The starting design was a nanobody modelled against the bacterial ribosomal RNA large subunit methyltransferase H, with all three of its binding loops (CDR1, CDR2 and CDR3) touching the target.

Target sequence: MKINFVSIESSRPKWAETAFDSYKTKFNKSISVNWTGIKPISRNKNYSVSEVVKKESNLLASKVRQDNFVIALDKGGSELSTERFKVHFDNWISNSKDLSFIIGGPDGLSKALIEKSDFCWSLSNLTFPHSIVPVLALEQIYRVWSITQNHPYHK

Starting nanobody: EVQLVESGGGLVQAGGSLRLSCAASGFTFSRYNMDWYRQAPGKQRVVVASINHKGNPSYSNSVKGRFTISRDNAKNTVYLQMNSLKPEDTAVYYCAAIPHYQWPEDSYDYWGQGTQVTVSS

Computed backbone of the complex, before any changes:
């Protein structure tokens, strides 16, 4: 099973890459994790914010396989406890589909892409740097997966 | 005004079946995930089944294989087919509408009044 992260990012700091890789390697052979970055569309062109968001969302969608279960990470999504997230994650895994987590640029995701996603997930009402979002999401995924594996990571 | 109106509850013998319906109005139904919750006396309200805005269902372990959730966007209605009922399924069942995304016009959770399901042994 593949878990893919696709994000709009101008750069990827080494600390974020290192942290992400540390969780990526904790999974067994049944789960492979990837993180793909897409450069943001320039905001200083003759494009409106909505046109930029639409173009960025189309680029994100182009990196997502048609048969993946798509999770949009956005502040307008569902906030979940660990227990609630585990219920969702266990159901996603049981369907044997690959997962794609999509993360927009500074102005978020288009309405069309949000509506096409299978689930919209809010990690917090707090504002985070874009580079930490995939790390936080992957840590939460590992956390609920570790419960299923009877690993003592989650207390 | 938003309304969620559950129907189809009642008394049934163990091993029996019931079909719950929840008719919705006053919001953009196609943008909402629809849940069935239940609350047994003295216990917390828990989700038993969900169906997302695209029609993909999910179930709690306690009802998986026995309950089927479905939705009809043309009728703004969500259903819960409950088969092989057990006394442990006795509860008030609530329909809930949870937005897929918090749009400015559709950002609140909505709840029905509940319908009683009683499974006799």
């Amino acid at each position: 099973m593949k878990i893919n992260f696709v994000s709009i990012e101008s750069s990827r700091p080494k600390w974020a890459e290192t942290a992400f890789d540390s969780y990526k390697t904790k999974f067994n052979k049944s789960i492979s994790v990837n993180w793909t970055g897409i450069k943001p569309i320039s905001r200083n062109k003759n494009y409106s914010v909505s046109e930029v968001v639409k173009k960025e969302s189309n680029l994100l969608a182009s990196k997502v396989r048609q048969d993946n279960f798509v999770i949009a990470l956005d502040k307008g999504g569902s906030e979940l406890s660990t227990e609630r997230f585990k219920v969702h994650f266990d159901n996603w895994i049981s369907n044997s589909k690959d997962l794609s987590f999509i993360i927009g640029g500074p102005d978020g995701l288009s309405k069309a892409l949000i509506e096409k996603s299978d689930f919209c997930w809010s990690l917090s009402n707090l504002t985070f740097p874009h580079s930490i979002v995939p790390v936080l999401a992957l840590e939460q995924i590992y956390r609920v997966w570790s419960i299923t594996q009877n690993h003592p990571y989650h207390k | 005004e938003v309304q969620l109106v559950e129907s189809g509850g009642g008394l049934v013998q163990a091993g029996g079946s019931l079909r719950l319906s929840c008719a919705a109005s006053g919001f953009t139904f196609s943008r909402y995930n629809m849940d069935w919750y239940r609350q047994a006396p003295g216990k917390q309200r828990v989700v038993v089944a969900s169906i997302n805005h695209k029609g993909n269902p999910s179930y709690s372990n306690s009802v998986k294989g026995r309950f089927t959730i479905s939705r009809d966007n043309a009728k703004n209605t969500v259903y819960l087919q409950m088969n092989s009922l057990k006394p442990e399924d006795t509860a008030v069942y609530y329909c809930a509408a949870i937005p897929h995304y918090q749009w400015p016009e559709d950002s609140y959770d909505y709840w029905g009044q509940g319908t009683q399901v009683t499974v006799s042994s």

Residues are numbered sequentially along each chain, without an antibody numbering scheme. All structures and outcomes here were computed, so the effects on binding, however reasonable, remain unmeasured predictions.

In CDR3, binder H100 lay against target I114, F119 and C120 and hydrogen-bonded to S117 and the I114 backbone. Binder Y101 hydrogen-bonded to target D74 and rested against D74, G76, I114 and C120. Binder Q102 made a backbone-to-backbone hydrogen bond with target G76, and binder W103 covered target K111 and I114.

In CDR2, binder N52, H53 and K54 hydrogen-bonded to the target backbone from E115 to D118, while binder S58 and Y59 met target N91. Salt bridges joined binder K54 to target D118 and binder R31, in CDR1, to target E115. From the nanobody framework, Y37 hydrogen-bonded to target R84.

Each round applied mutations to the best design so far, called the baseline, and only a favored variant replaced it.

## Round 1: S58H, Y101L and Q102H

The combination of S58H, Y101L and Q102H was strongly disfavored by the calculation. The original residues had touched target N91 and the patch around D74 and G76, but the variant could not be placed reliably. Leucine cannot reproduce tyrosine's side-chain hydrogen bonding, which may have mattered, although any of the three mutations could have been responsible.

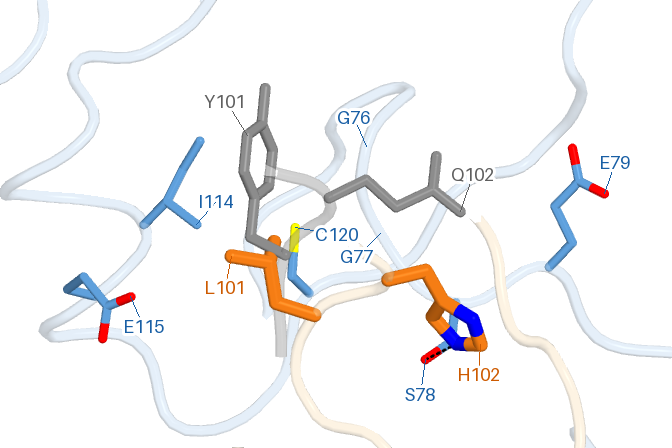
Y101L and Q102H near target G76, I114 and C120, with old side chains in gray, new ones in orange and target residues in blue. Each close-up shows one of several predicted models, with close polar atoms joined by dashes; a bond that most other predictions lack is treated as absent in the text.

## Round 2: K54D and W103Q

The calculation heavily disfavored K54D with W103Q, and no dependable pose emerged. Binder K54 had paired with target D118, so aspartate would put like charges together there. Glutamine also offers much less surface than the tryptophan that had covered target K111 and I114. Both explanations were plausible, and the round did not separate them.

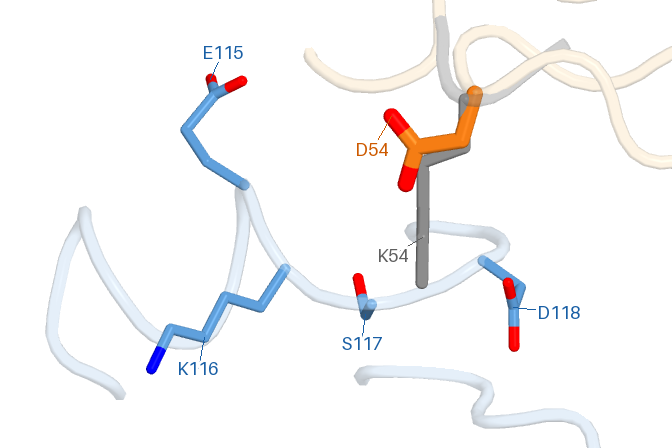
K54D beside target E115, K116, S117 and D118.

## Round 3: Q102D

On its own, Q102D was strongly disfavored. Glutamine had lain against target G76 and bonded to its backbone, whereas the variant had no trustworthy pose. Aspartate has the same backbone atoms, so the cause presumably lay in its shorter, negatively charged side chain.

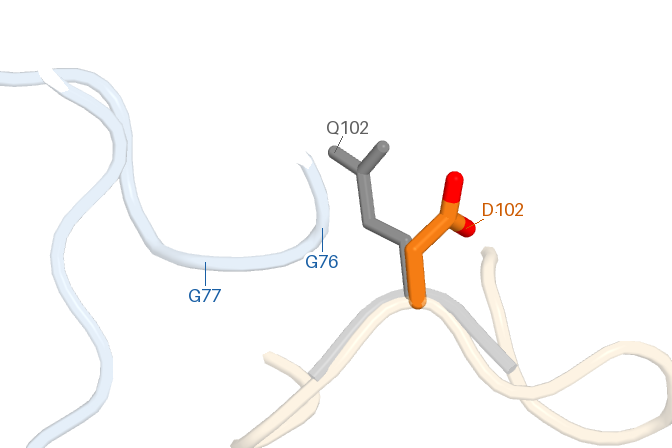
Q102D beside target G76 and G77.

## Round 4: H100W and Y101R

Together, H100W and Y101R were disfavored by a wide margin. The original rings had shared target I114 and C120, and each residue had made hydrogen bonds. The variant's placement was uncertain, so one could only infer that a bulkier ring, a long charged chain or both suited this patch poorly.

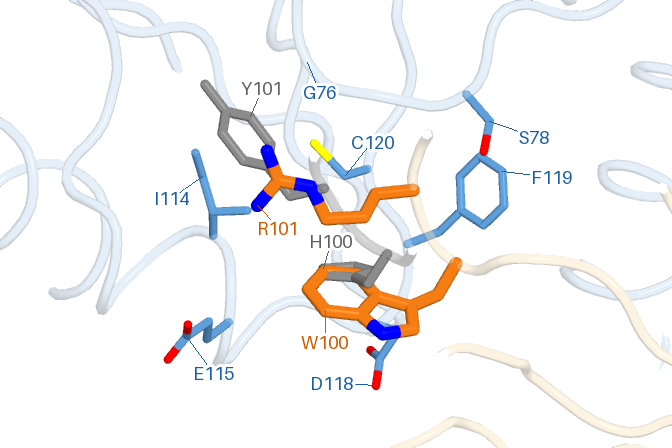
H100W and Y101R among target G76, I114, F119 and C120.

## Round 5: H100F

The single mutation H100F was strongly disfavored by the calculation and left no reliable pose. Phenylalanine keeps an aromatic ring but lacks histidine's nitrogens. Since binder H100 had hydrogen-bonded to target S117 and the I114 backbone, the site probably needed a compact, polar ring.

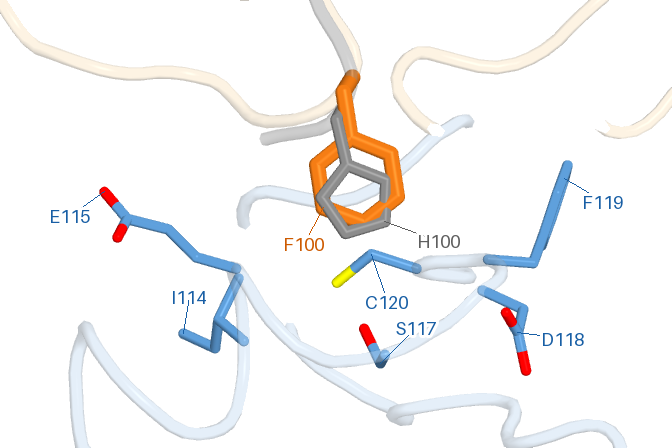
H100F near target I114, S117, F119 and C120.

## Round 6: S58A

S58A was favored by the calculation and entered the baseline. In CDR2, alanine rested against target N91 as serine had, suggesting that the hydroxyl was dispensable. Elsewhere, the binder's framework V47 gained contact with target R84. A small shift in seating may have helped, since the local contact alone did not explain the gain.

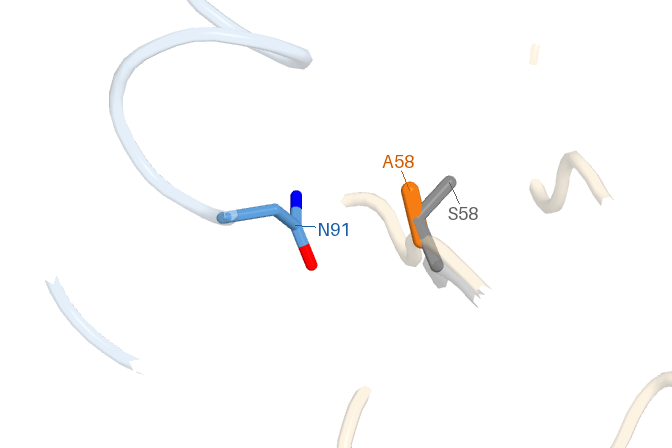
S58A beside target N91.

## Round 7: P57A, A58S and Q102N

The calculation disfavored P57A, A58S and Q102N as a set. Binder position 57 still only grazed target N95, and position 58 still met target N91. Binder N102 kept the contacts with target G76 and added hydrogen bonds to the G76 and G77 backbone, but a salt bridge between binder D35 and target R84 was lost. Extra hydrogen bonds thus did not ensure a better design, particularly in a set that also undid S58A.

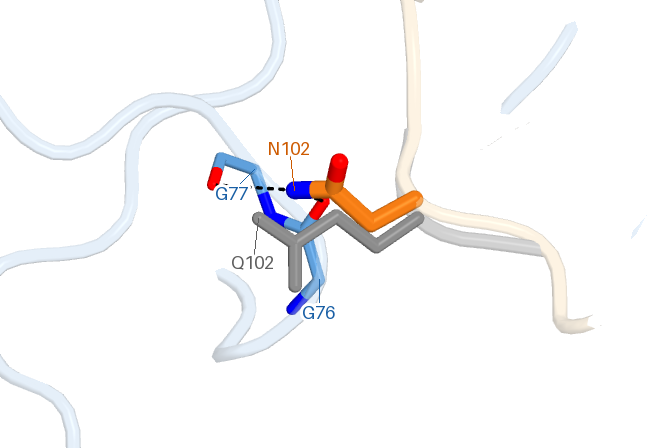
Q102N beside target G76 and G77.

## Round 8: D35Y, P57S and Y101N

A variant carrying D35Y, P57S and Y101N was heavily disfavored, and its position on the target was unresolved. D35Y removed the charge that had paired with target R84, while Y101N removed the ring lying against target G76, I114 and C120. Either seemed a likelier cause than the change at binder P57, which had scarcely reached target N95, though proline can also shape a loop.

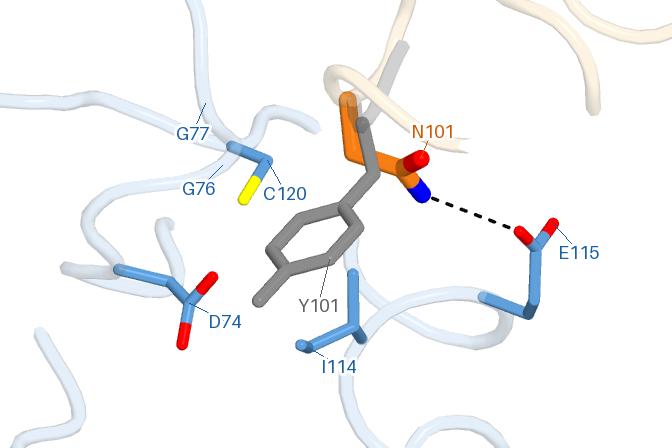
Y101N near target D74, G76, I114 and C120.

## Round 9: Q102D

Applied to the baseline containing A58, Q102D was again strongly disfavored. This time a pose was obtained: aspartate kept glutamine's backbone hydrogen bond and packing with target G76, and binder N56 gained a hydrogen bond to target D118. These contacts did not explain the penalty. An unwelcome negative charge near the target loop bearing D74 was one possibility.

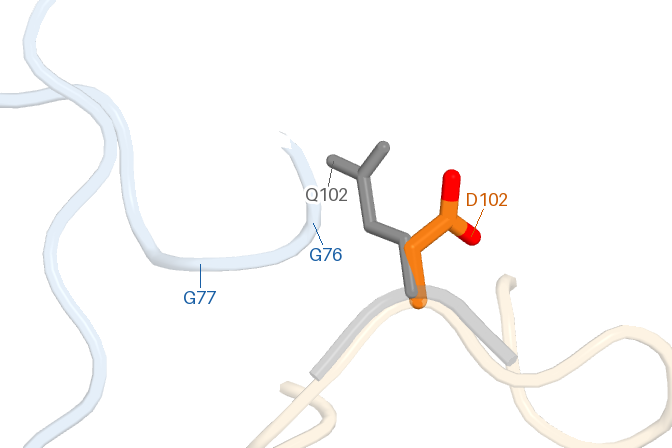
Q102D with target G76 and G77.

## Round 10: R31K and D35F

The CDR1 pair R31K and D35F was disfavored by the calculation. Binder R31 had formed a salt bridge with target E115, but lysine, despite its matching charge, found no stable partner. Binder F35 merely brushed target H88, where aspartate had paired with target R84. Losing either salt bridge could have accounted for the result.

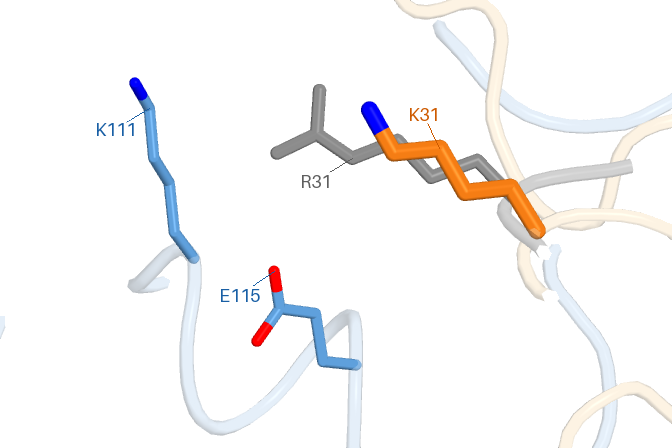
R31K near target K111 and E115.

## Round 11: S50Q

The calculation disfavored S50Q. Both serine and glutamine at this CDR2 position made only glancing contact with target R84 and H88. However, R84 lost its salt bridge to binder D35 and its packing against binder V47, suggesting that the longer side chain disturbed its neighbors.

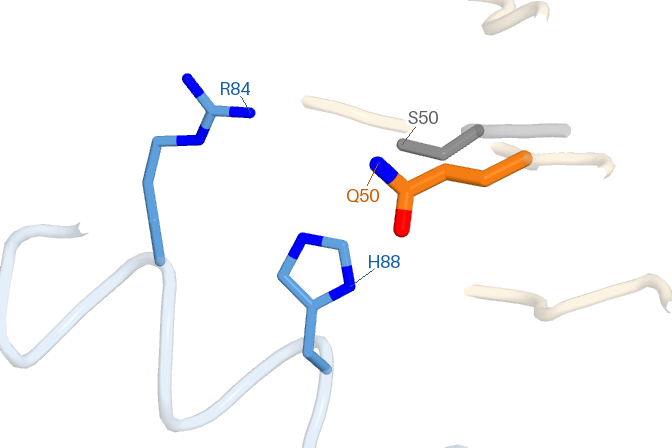
S50Q near target R84 and H88.

## Round 12: H53R, I98F and Y101H

H53R, I98F and Y101H were jointly favored, and all three were carried forward. Binder H53 had hydrogen-bonded to the backbone of target E115; arginine kept that bond, reached the S117 backbone and added a salt bridge to E115. Binder I98 had hardly touched target S78, whereas phenylalanine lay against target R84, whose flat, charged end suits an aromatic partner. Binder H101 preserved tyrosine's packing and its hydrogen bond to target D74.

In the framework, binder Y37 regained a hydrogen bond to target R84, and binder V46 met target E83. Binder R31 also no longer sat close to the like charge of target K111. No single mutation could be credited.

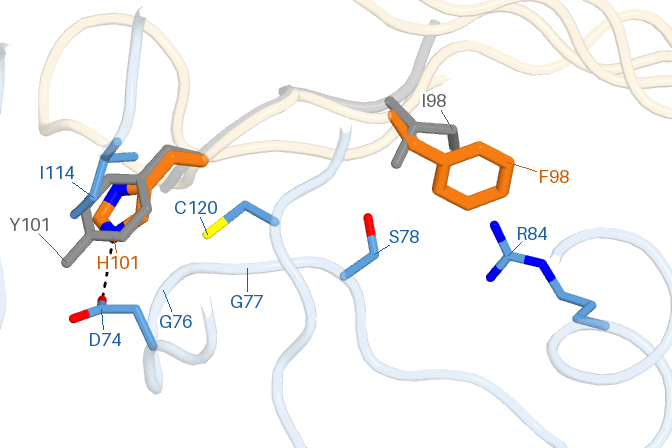
Y101H and I98F with target D74, S78, R84, I114 and C120.

## Round 13: R31Y, Y59G and E105D

The calculation strongly disfavored the set of R31Y, Y59G and E105D. Binder Y31 touched and hydrogen-bonded to target E115 but could not replace arginine's salt bridge. Shortening binder E105 to aspartate lost a salt bridge with target K111. Binder position 59 still only skimmed target V87, while binder H100 lost its packing against target I114. The missing charge pairs probably contributed, and glycine may have loosened CDR2.

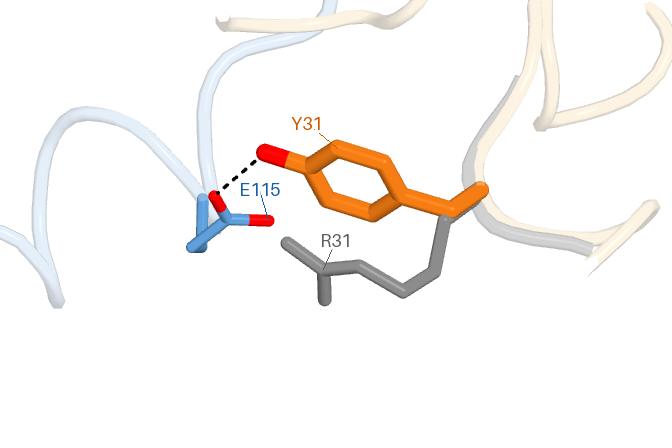
R31Y beside target E115.

## Round 14: N56W and Q102D

N56W combined with Q102D was disfavored. Binder N56 had grazed target F69 and D118, and tryptophan made similarly faint contact with target F69 and N95. Binder D102 retained the contacts with target G76, but packing was lost between binder F98 and target R84 and between binder W103 and target E115. Its earlier results made Q102D the likelier cause.

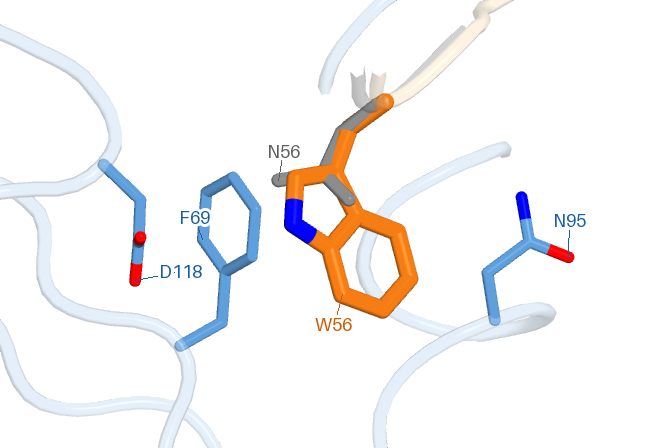
N56W near target F69, N95 and D118.

## Round 15: N33E, A58N and H101E

With N33E, A58N and H101E, the design was sharply disfavored and had no credible pose. Binder N33 had only brushed target F119, while binder A58 had sat against target V87 and N91. H101E replaced a ring that hydrogen-bonded to target D74 with an acid likely to repel it, a reasonable explanation that was not tested alone.

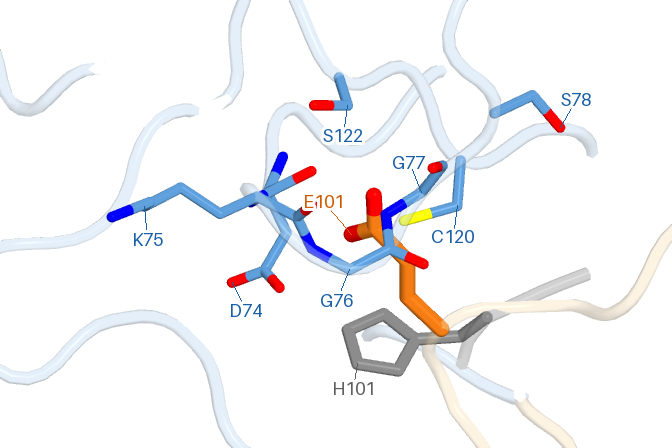
H101E, laid onto the earlier design's pose, near target D74, G76 and C120.

## Round 16: R53H and F98L

R53H with F98L was strongly disfavored by the calculation. Histidine kept the bond to the target E115 backbone but lost the salt bridge and the S117 bond. Leucine scarcely reached target R84, where phenylalanine had packed. Binder V46 and W103 lost packing against target E83 and E115, respectively, and binder R31 again approached target K111, although binder K54 gained packing against target K116. The result suggested that R53, F98 or both had mattered in round 12.

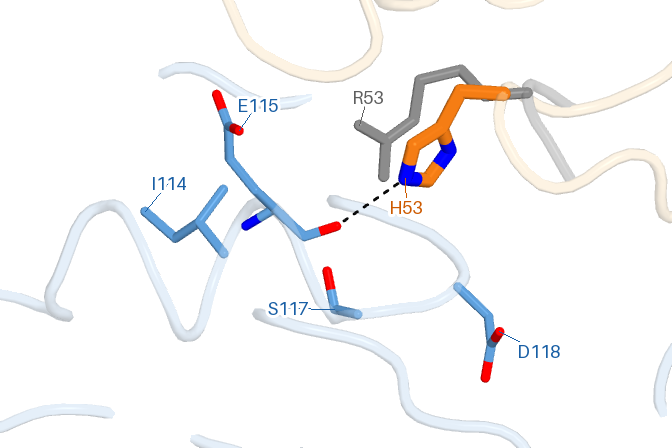
R53H near target I114, E115, S117 and D118.

## Round 17: N56W and Y108G

The calculation favored N56W with Y108G, and both were kept. Where asparagine had made only faint contact, binder W56 now lay against target F69, N95 and K97, although binder V46 lost contact with target E83. Binder position 108 had no persistent target contact before or after. The broad tryptophan ring was the more obvious source of the gain, but an indirect effect of glycine on CDR3 could not be excluded.

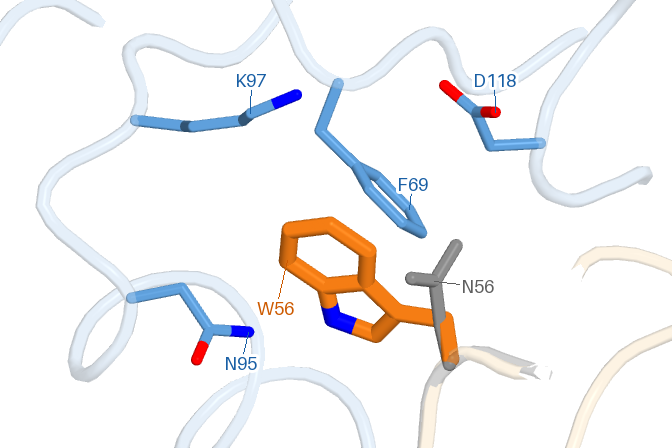
N56W with target F69, N95, K97 and D118.

## The final design and the target's preferences

The best design came from round 17 and was strongly favored over the start, with a confidently predicted interface. It carried H53R, N56W, S58A, I98F, Y101H and Y108G.

Final nanobody: EVQLVESGGGLVQAGGSLRLSCAASGFTFSRYNMDWYRQAPGKQRVVVASINRKGWPAYSNSVKGRFTISRDNAKNTVYLQMNSLKPEDTAVYYCAAFPHHQWPEDSGDYWGQGTQVTVSS

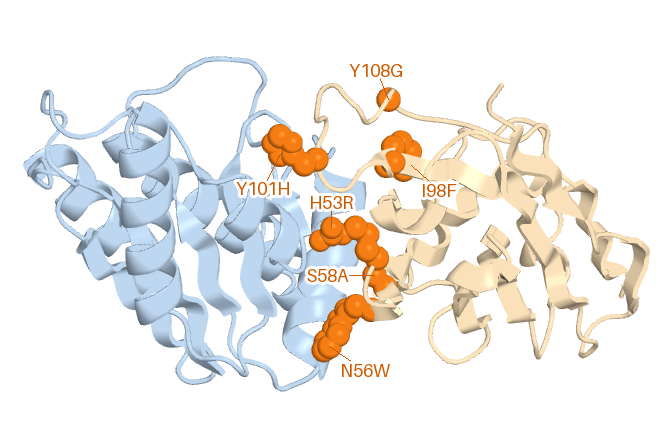
The final complex, with the target in pale blue, the binder in pale orange and side chains that differ from the start as orange spheres.

The predictions favored a CDR3 with rings capable of hydrogen bonding against the target patch of D74, I114, S117 and C120: histidine at binder position 100, and histidine or tyrosine at 101. Beside them, the favored designs kept binder Q102 at target G76 and binder W103 over target K111 and I114.

Around this center, the predictions favored complementary charges: binder R31 and R53 for target E115, binder K54 for target D118, binder D35 for target R84 and binder E105 for target K111. A small alanine at binder position 58 suited the contact with target N91. The best design also placed aromatic binder residues F98 against target R84 and W56 against target F69, N95 and K97. Support for these two rings and for the charge pairs came from combined mutations.

The clearest changes to avoid, each disfavored alone, were H100F, Q102D and S50Q. More tentatively, the predictions argued against removing the ring at binder position 101 and against shortening, neutralizing or reversing the side chains that formed salt bridges.